# Substitutions in a nanobody directed at a MoaF C-terminal domain-containing protein

The target is a MoaF C-terminal domain-containing protein from Actinomycetes.

Target sequence: MQLDVRFFPVTGTHRLSTDLVGLRANFHYGSGNVLEQHYADRTTMIWTGVSGDFAGVRQKESTLRVFETGPAQYFVTWYESGTVATAAHGEIFDGGYPIAVLADFGRLIATAAYTNPREDGGQYFLVDQATIEILDKPHGWPSFPGPRS

Starting nanobody (VHH), numbered sequentially: DVQLVESGGGLVQAGGSLRVSCAASGRIPKNYIIGWFRQAPGKEREFVAAILLIRLIRYYADSVKGRFTISRDSAKNTVYLQMNSLKPEDTAVYYCAAVRYVNNDTDPFSSDYVYWGQGTQVTVSS

The structures and binding effects described here are a model's predictions, presumably sensible but not measured.

## The CDR2 and CDR3 loops

The first mutant combines the binder substitutions L56M, N103F and N104H, and is computed to be unfavorable. Neither it nor the starting nanobody is placed reliably on the target, so contacts cannot explain the difference.

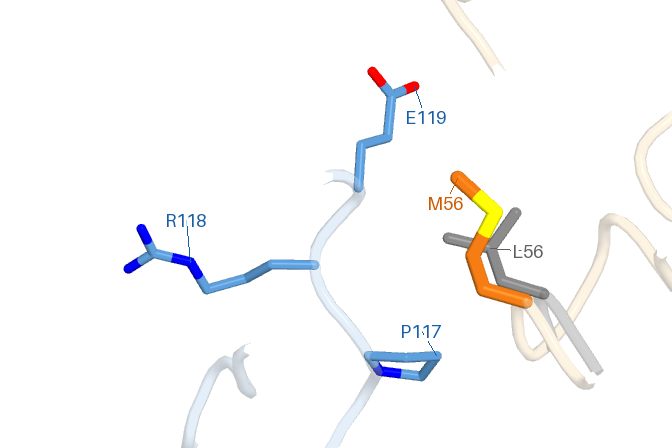
Binder L56M, with the old side chain gray, the new one orange, and target P117, R118 and E119 blue. Dashes in these pictures mark polar contacts in a single prediction; some don't hold up in repeat predictions, and the text doesn't count them.

With I57R in CDR2, the modelled interaction gets stronger. The nanobody now takes up a defined position, with its new arginine against target Y97, plausibly because arginine pairs well with aromatic rings. This mutant becomes the parent sequence.

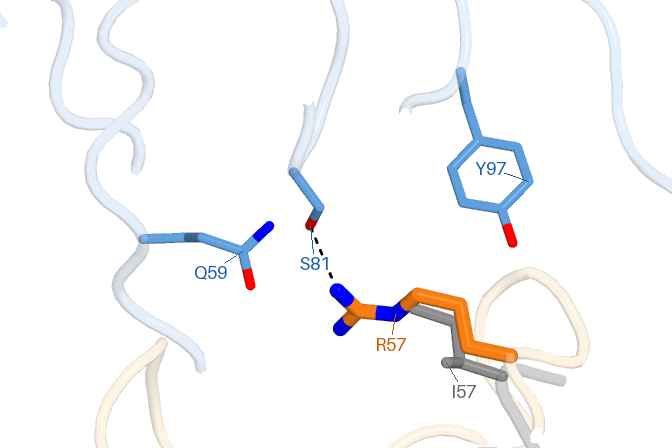
Binder I57R with target Q59, S81 and Y97.

Adding I54M, N103S and D112N is computed to be favorable, and all three are retained. Binder M54 keeps the isoleucine's contacts with target F54 and V57 and also reaches target W47, suggesting that a longer, flexible side chain suits this hydrophobic patch. Binder position 103 still only grazes target R58, and position 112 makes no consistent contact. The nanobody also shifts, and no single substitution can be credited.

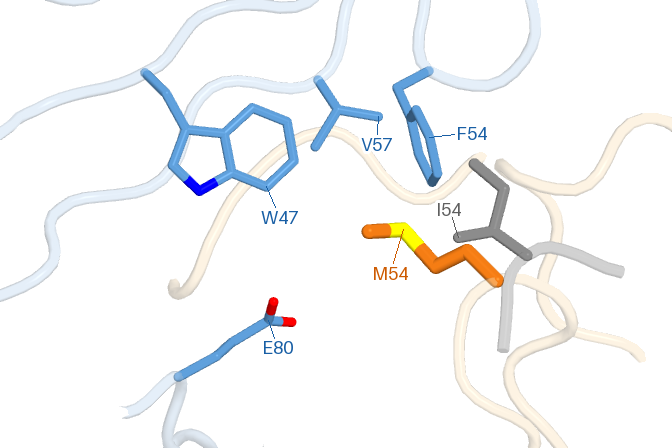
Binder I54M with target W47, F54, V57 and E80.

When R55M, V102I and F109R are introduced, the modelled interaction gets weaker. Methionine cannot reproduce the salt bridge from binder R55 to target E80, and the hydrogen bond to target N116 also goes, as does binder M54's contact with target W47. Binder I102 preserves the backbone bond to target R58, while binder R109 replaces packing against target H89 with a hydrogen bond.

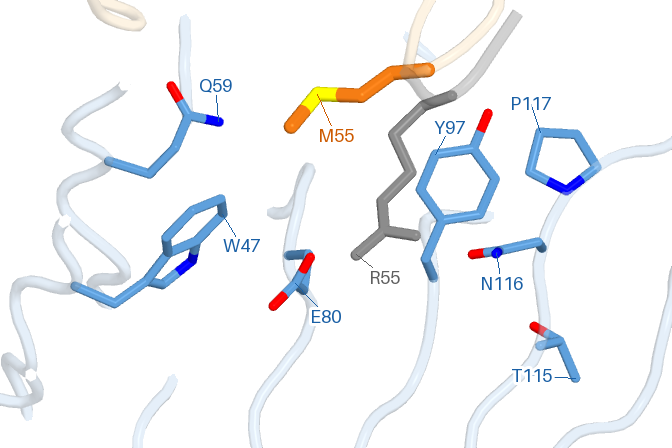
Binder R55M among target residues including Q59, E80, Y97 and N116.

## CDR3, CDR1 and target residues 53–60

The V99K, N104Q, F109Y mutant is computed to be unfavorable. The nanobody moves, forming new backbone bonds to target D53 and G56 while binder Y101 leaves target V57 and Q59. Binder position 104 loses target Q59 and K60, position 109 loses target H89, and position 99 remains without a lasting contact. The new bonds apparently do not compensate.

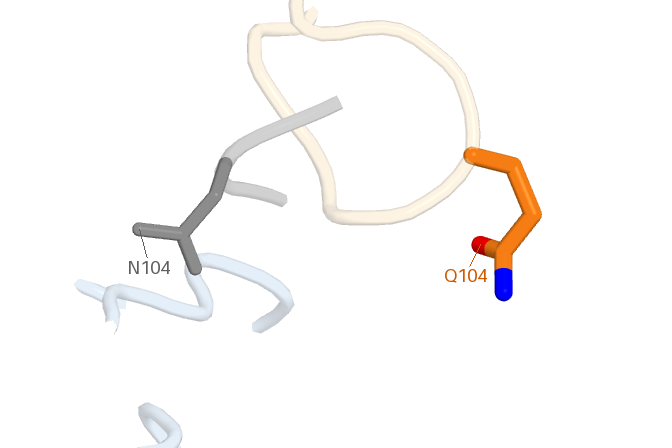
Binder N104Q, with the previous binder superimposed on the new pose and no target residue near enough to draw.

V102P makes the modelled interaction much weaker, leaving the nanobody's placement uncertain. In the parent sequence, V102 forms a main-chain hydrogen bond with R58 in a target strand. Proline lacks an amide hydrogen and restricts the backbone, so it probably disrupts this pairing.

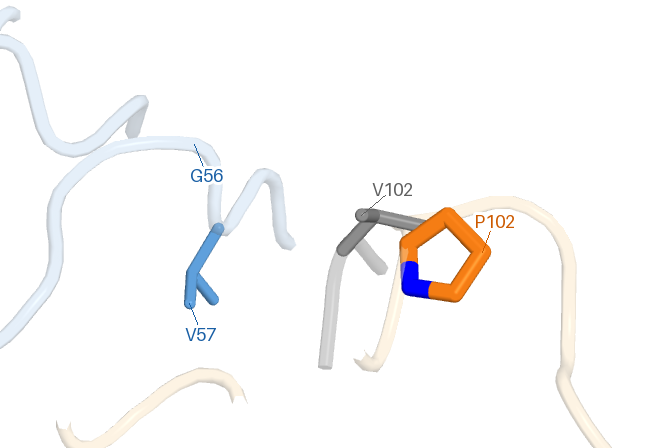
Binder V102P with target G56 and V57.

Together, K30T, Y101F and F109Y are computed to be unfavorable. Binder K30's salt bridge to target D53 gives way to a hydrogen bond with that residue's backbone. Binder F101 still lies against target V57 and Q59 but has no hydroxyl to bond with the latter, and binder Y109 loses contact with target H89. Any of these losses could contribute.

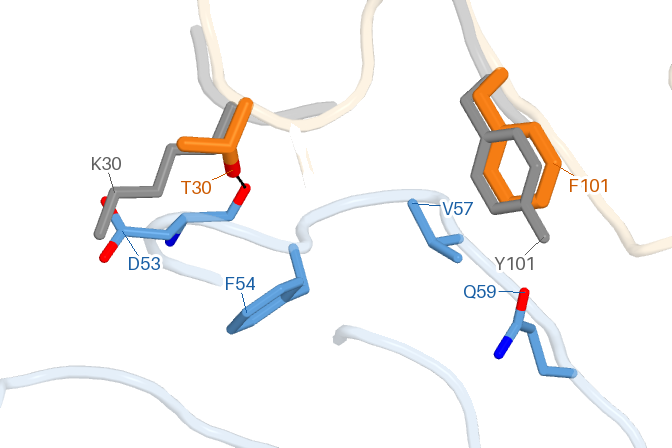
Binder Y101F and K30T with target D53, F54, V57 and Q59.

R100K leaves the modelled interaction essentially unchanged and is not retained. The arginine only brushes target A55 and G56, and the lysine has no regular partner, consistent with a peripheral position. A new hydrogen bond from binder R57 to target S81 brings no evident benefit.

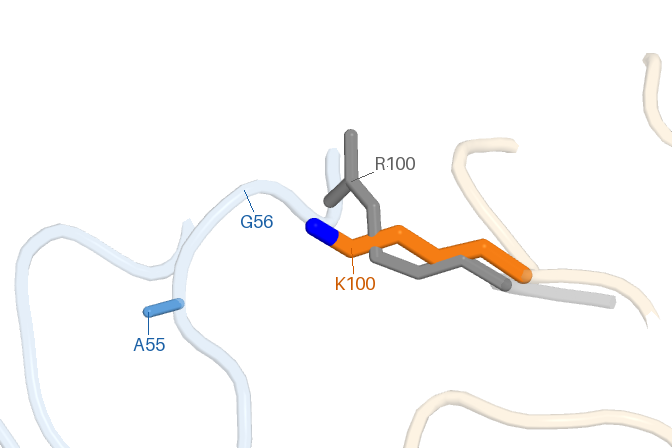
Binder R100K with target A55 and G56.

## CDR2 positions 54–56

For M54Y with D107P and F109H, the modelled interaction gets much weaker. No dependable complex emerges, so the cause is unclear. Tyrosine may fit poorly where methionine meets target W47, F54 and V57, but the proline could also distort CDR3, and the histidine replaces a phenylalanine that touches target H89.

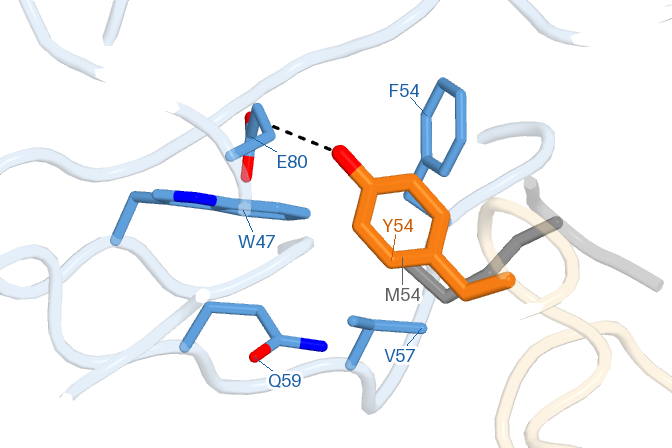
Binder M54Y with target W47, F54, V57, Q59 and E80.

The combination of L56F, R100P and V102K is computed to be highly unfavorable, again without a reliable placement. It alters the leucine resting on target P117 and E119 and the valine paired with target R58, and adds a proline near that pairing. Their effects cannot be separated.

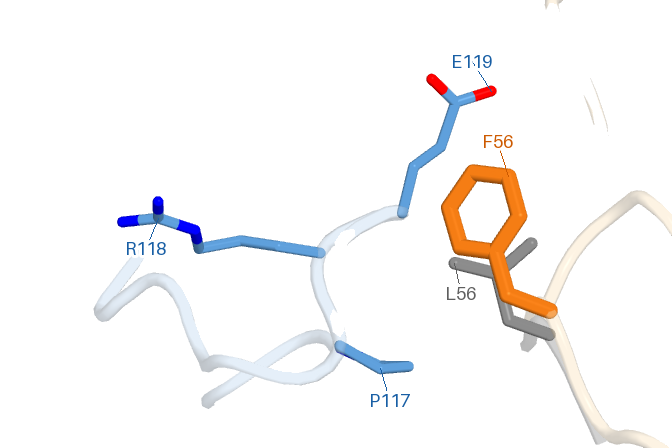
Binder L56F with target P117, R118 and E119.

With L56P alone, the modelled interaction gets weaker. Proline keeps the contact with target P117 and adds a backbone bond to target Y97, but no longer touches target E119. That glutamate gains a salt bridge with binder R58 and escapes the like charge of binder D73, yet loses its hydrogen bonds with binder S74. Leucine's reach may support a better overall arrangement here.

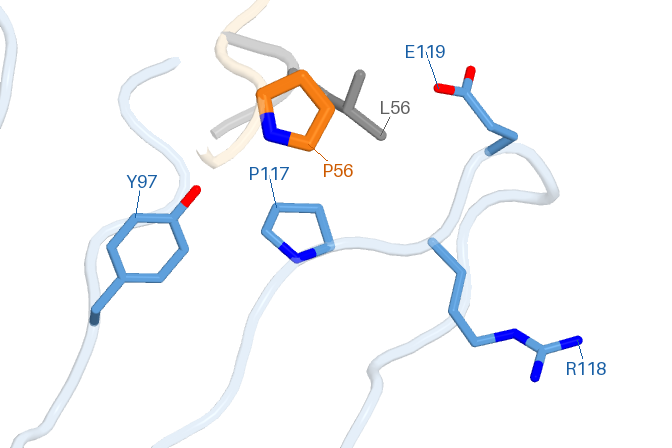
Binder L56P with target Y97, P117, R118 and E119.

R55M, now made on its own, is computed to be unfavorable. The arginine's bonds to target E80, Y97 and N116 disappear, and methionine instead lies against target W47, F54 and Q59, while binder M54 loses target W47. CDR1 also loses contacts, although others form in CDR2 and CDR3. Hydrophobic packing appears to be a poor replacement for this polar network.

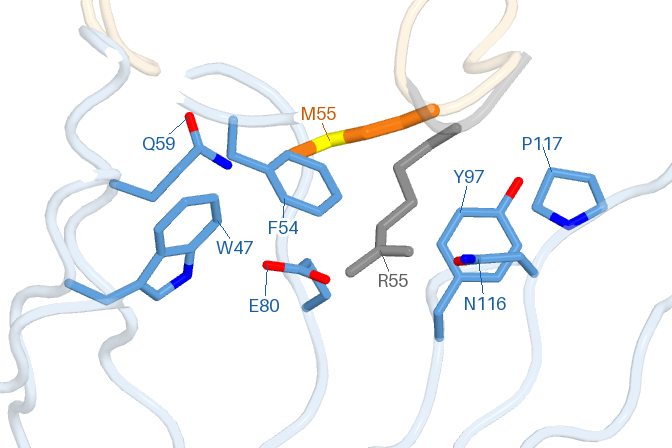
Binder R55M among target residues including W47, F54, Q59 and E80.

## Both loops around target Q59

On introducing L53G, N104Q and F109Y, the modelled interaction gets stronger, and this mutant becomes the parent sequence. Binder Q104 keeps the asparagine's contact with target Q59 and its bond to the backbone of target K60, and the longer side chain now also packs against that lysine. Binder Y109 gives up target H89, and position 53 has no persistent contact before or after. N104Q and F109Y were computed to be unfavorable alongside V99K, so context seems to matter; glycine might help indirectly by letting CDR2 relax.

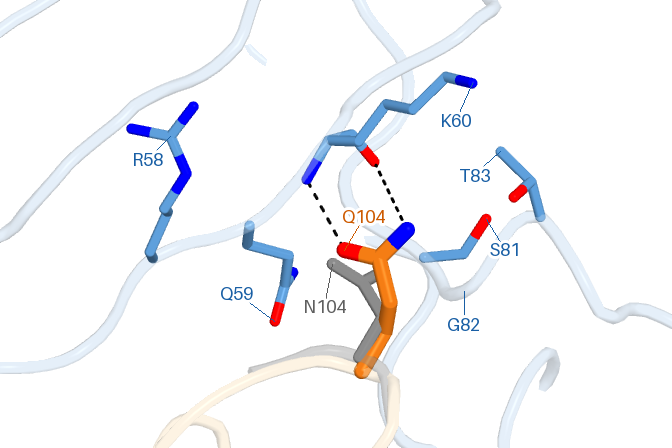
Binder N104Q among target residues including R58, Q59 and K60.

R55N, R57K and Y101F are together computed to be highly unfavorable. The short, neutral asparagine loses the bonds to target E80, Y97 and N116, and phenylalanine again forfeits the hydrogen bond to target Q59. Binder position 57 makes only glancing contact with either side chain, so the other substitutions are the likelier causes.

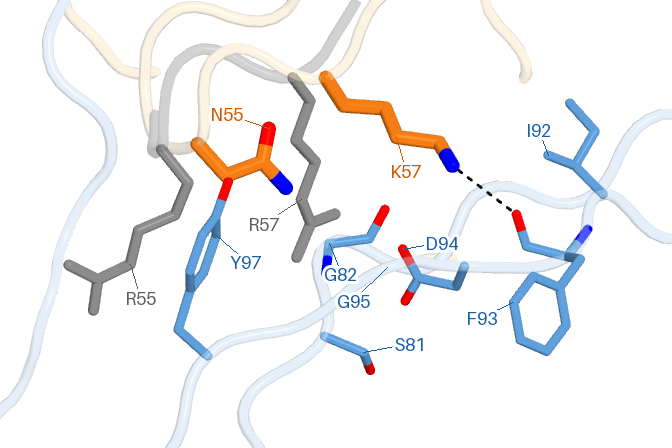
Binder R55N and R57K among target residues including S81, G82, F93 and Y97.

With Y101W, the modelled interaction gets much weaker. Tryptophan maintains contact with target V57 but loses the hydrogen bond to target Q59. As with the phenylalanine mutants, this suggests that the tyrosine hydroxyl matters, although the larger ring may also fit poorly.

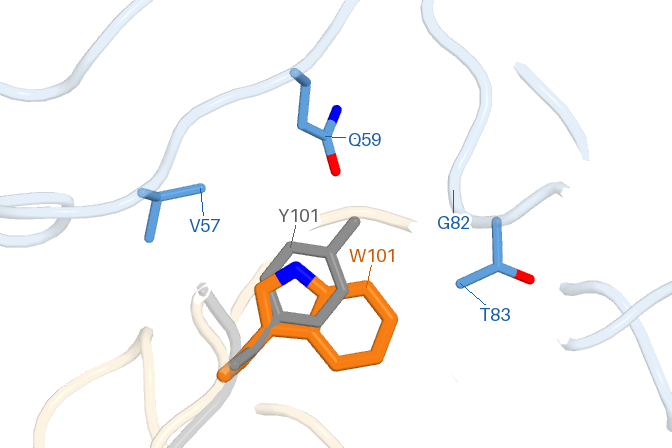
Binder Y101W with target V57, Q59, G82 and T83.

## The whole interface

The best design carries L53G, I54M, I57R, N103S, N104Q, F109Y and D112N. Its modelled interaction is much stronger than that of the starting nanobody, and its interface is predicted with moderate confidence.

Final sequence: DVQLVESGGGLVQAGGSLRVSCAASGRIPKNYIIGWFRQAPGKEREFVAAILGMRLRRYYADSVKGRFTISRDSAKNTVYLQMNSLKPEDTAVYYCAAVRYVSQDTDPYSSNYVYWGQGTQVTVSS

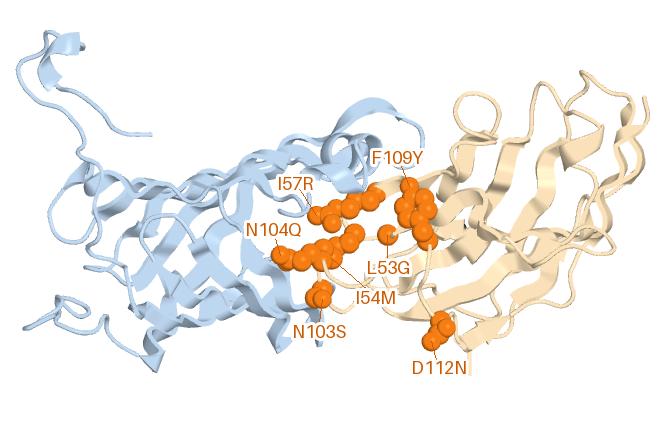
The final complex, with the target pale blue, the binder pale orange, and side chains that differ from the start as orange spheres.

In CDR2, the predictions favor a flexible hydrophobic residue, methionine, at position 54 against target W47, F54 and V57; arginine at 55 to engage target E80, Y97 and N116; and leucine at 56 along target P117 to E119. Arginine is preferred to isoleucine at 57, although its eventual contacts are slight. The binder's framework contributes through R72 and S74, which both bond to target E119.

Along target residues 53–60, the favored binder has lysine at 30 opposite target D53, asparagine at 31 bonding to the backbone of target A55, and tyrosine at 101 bonding to target Q59. Its backbone at 102 is free to pair with target R58, and an amide side chain at 104 reaches target K60. The predictions argue against proline at binder positions 56 and 102, methionine or asparagine in place of R55, and aromatic replacements for Y101 that lack its hydroxyl.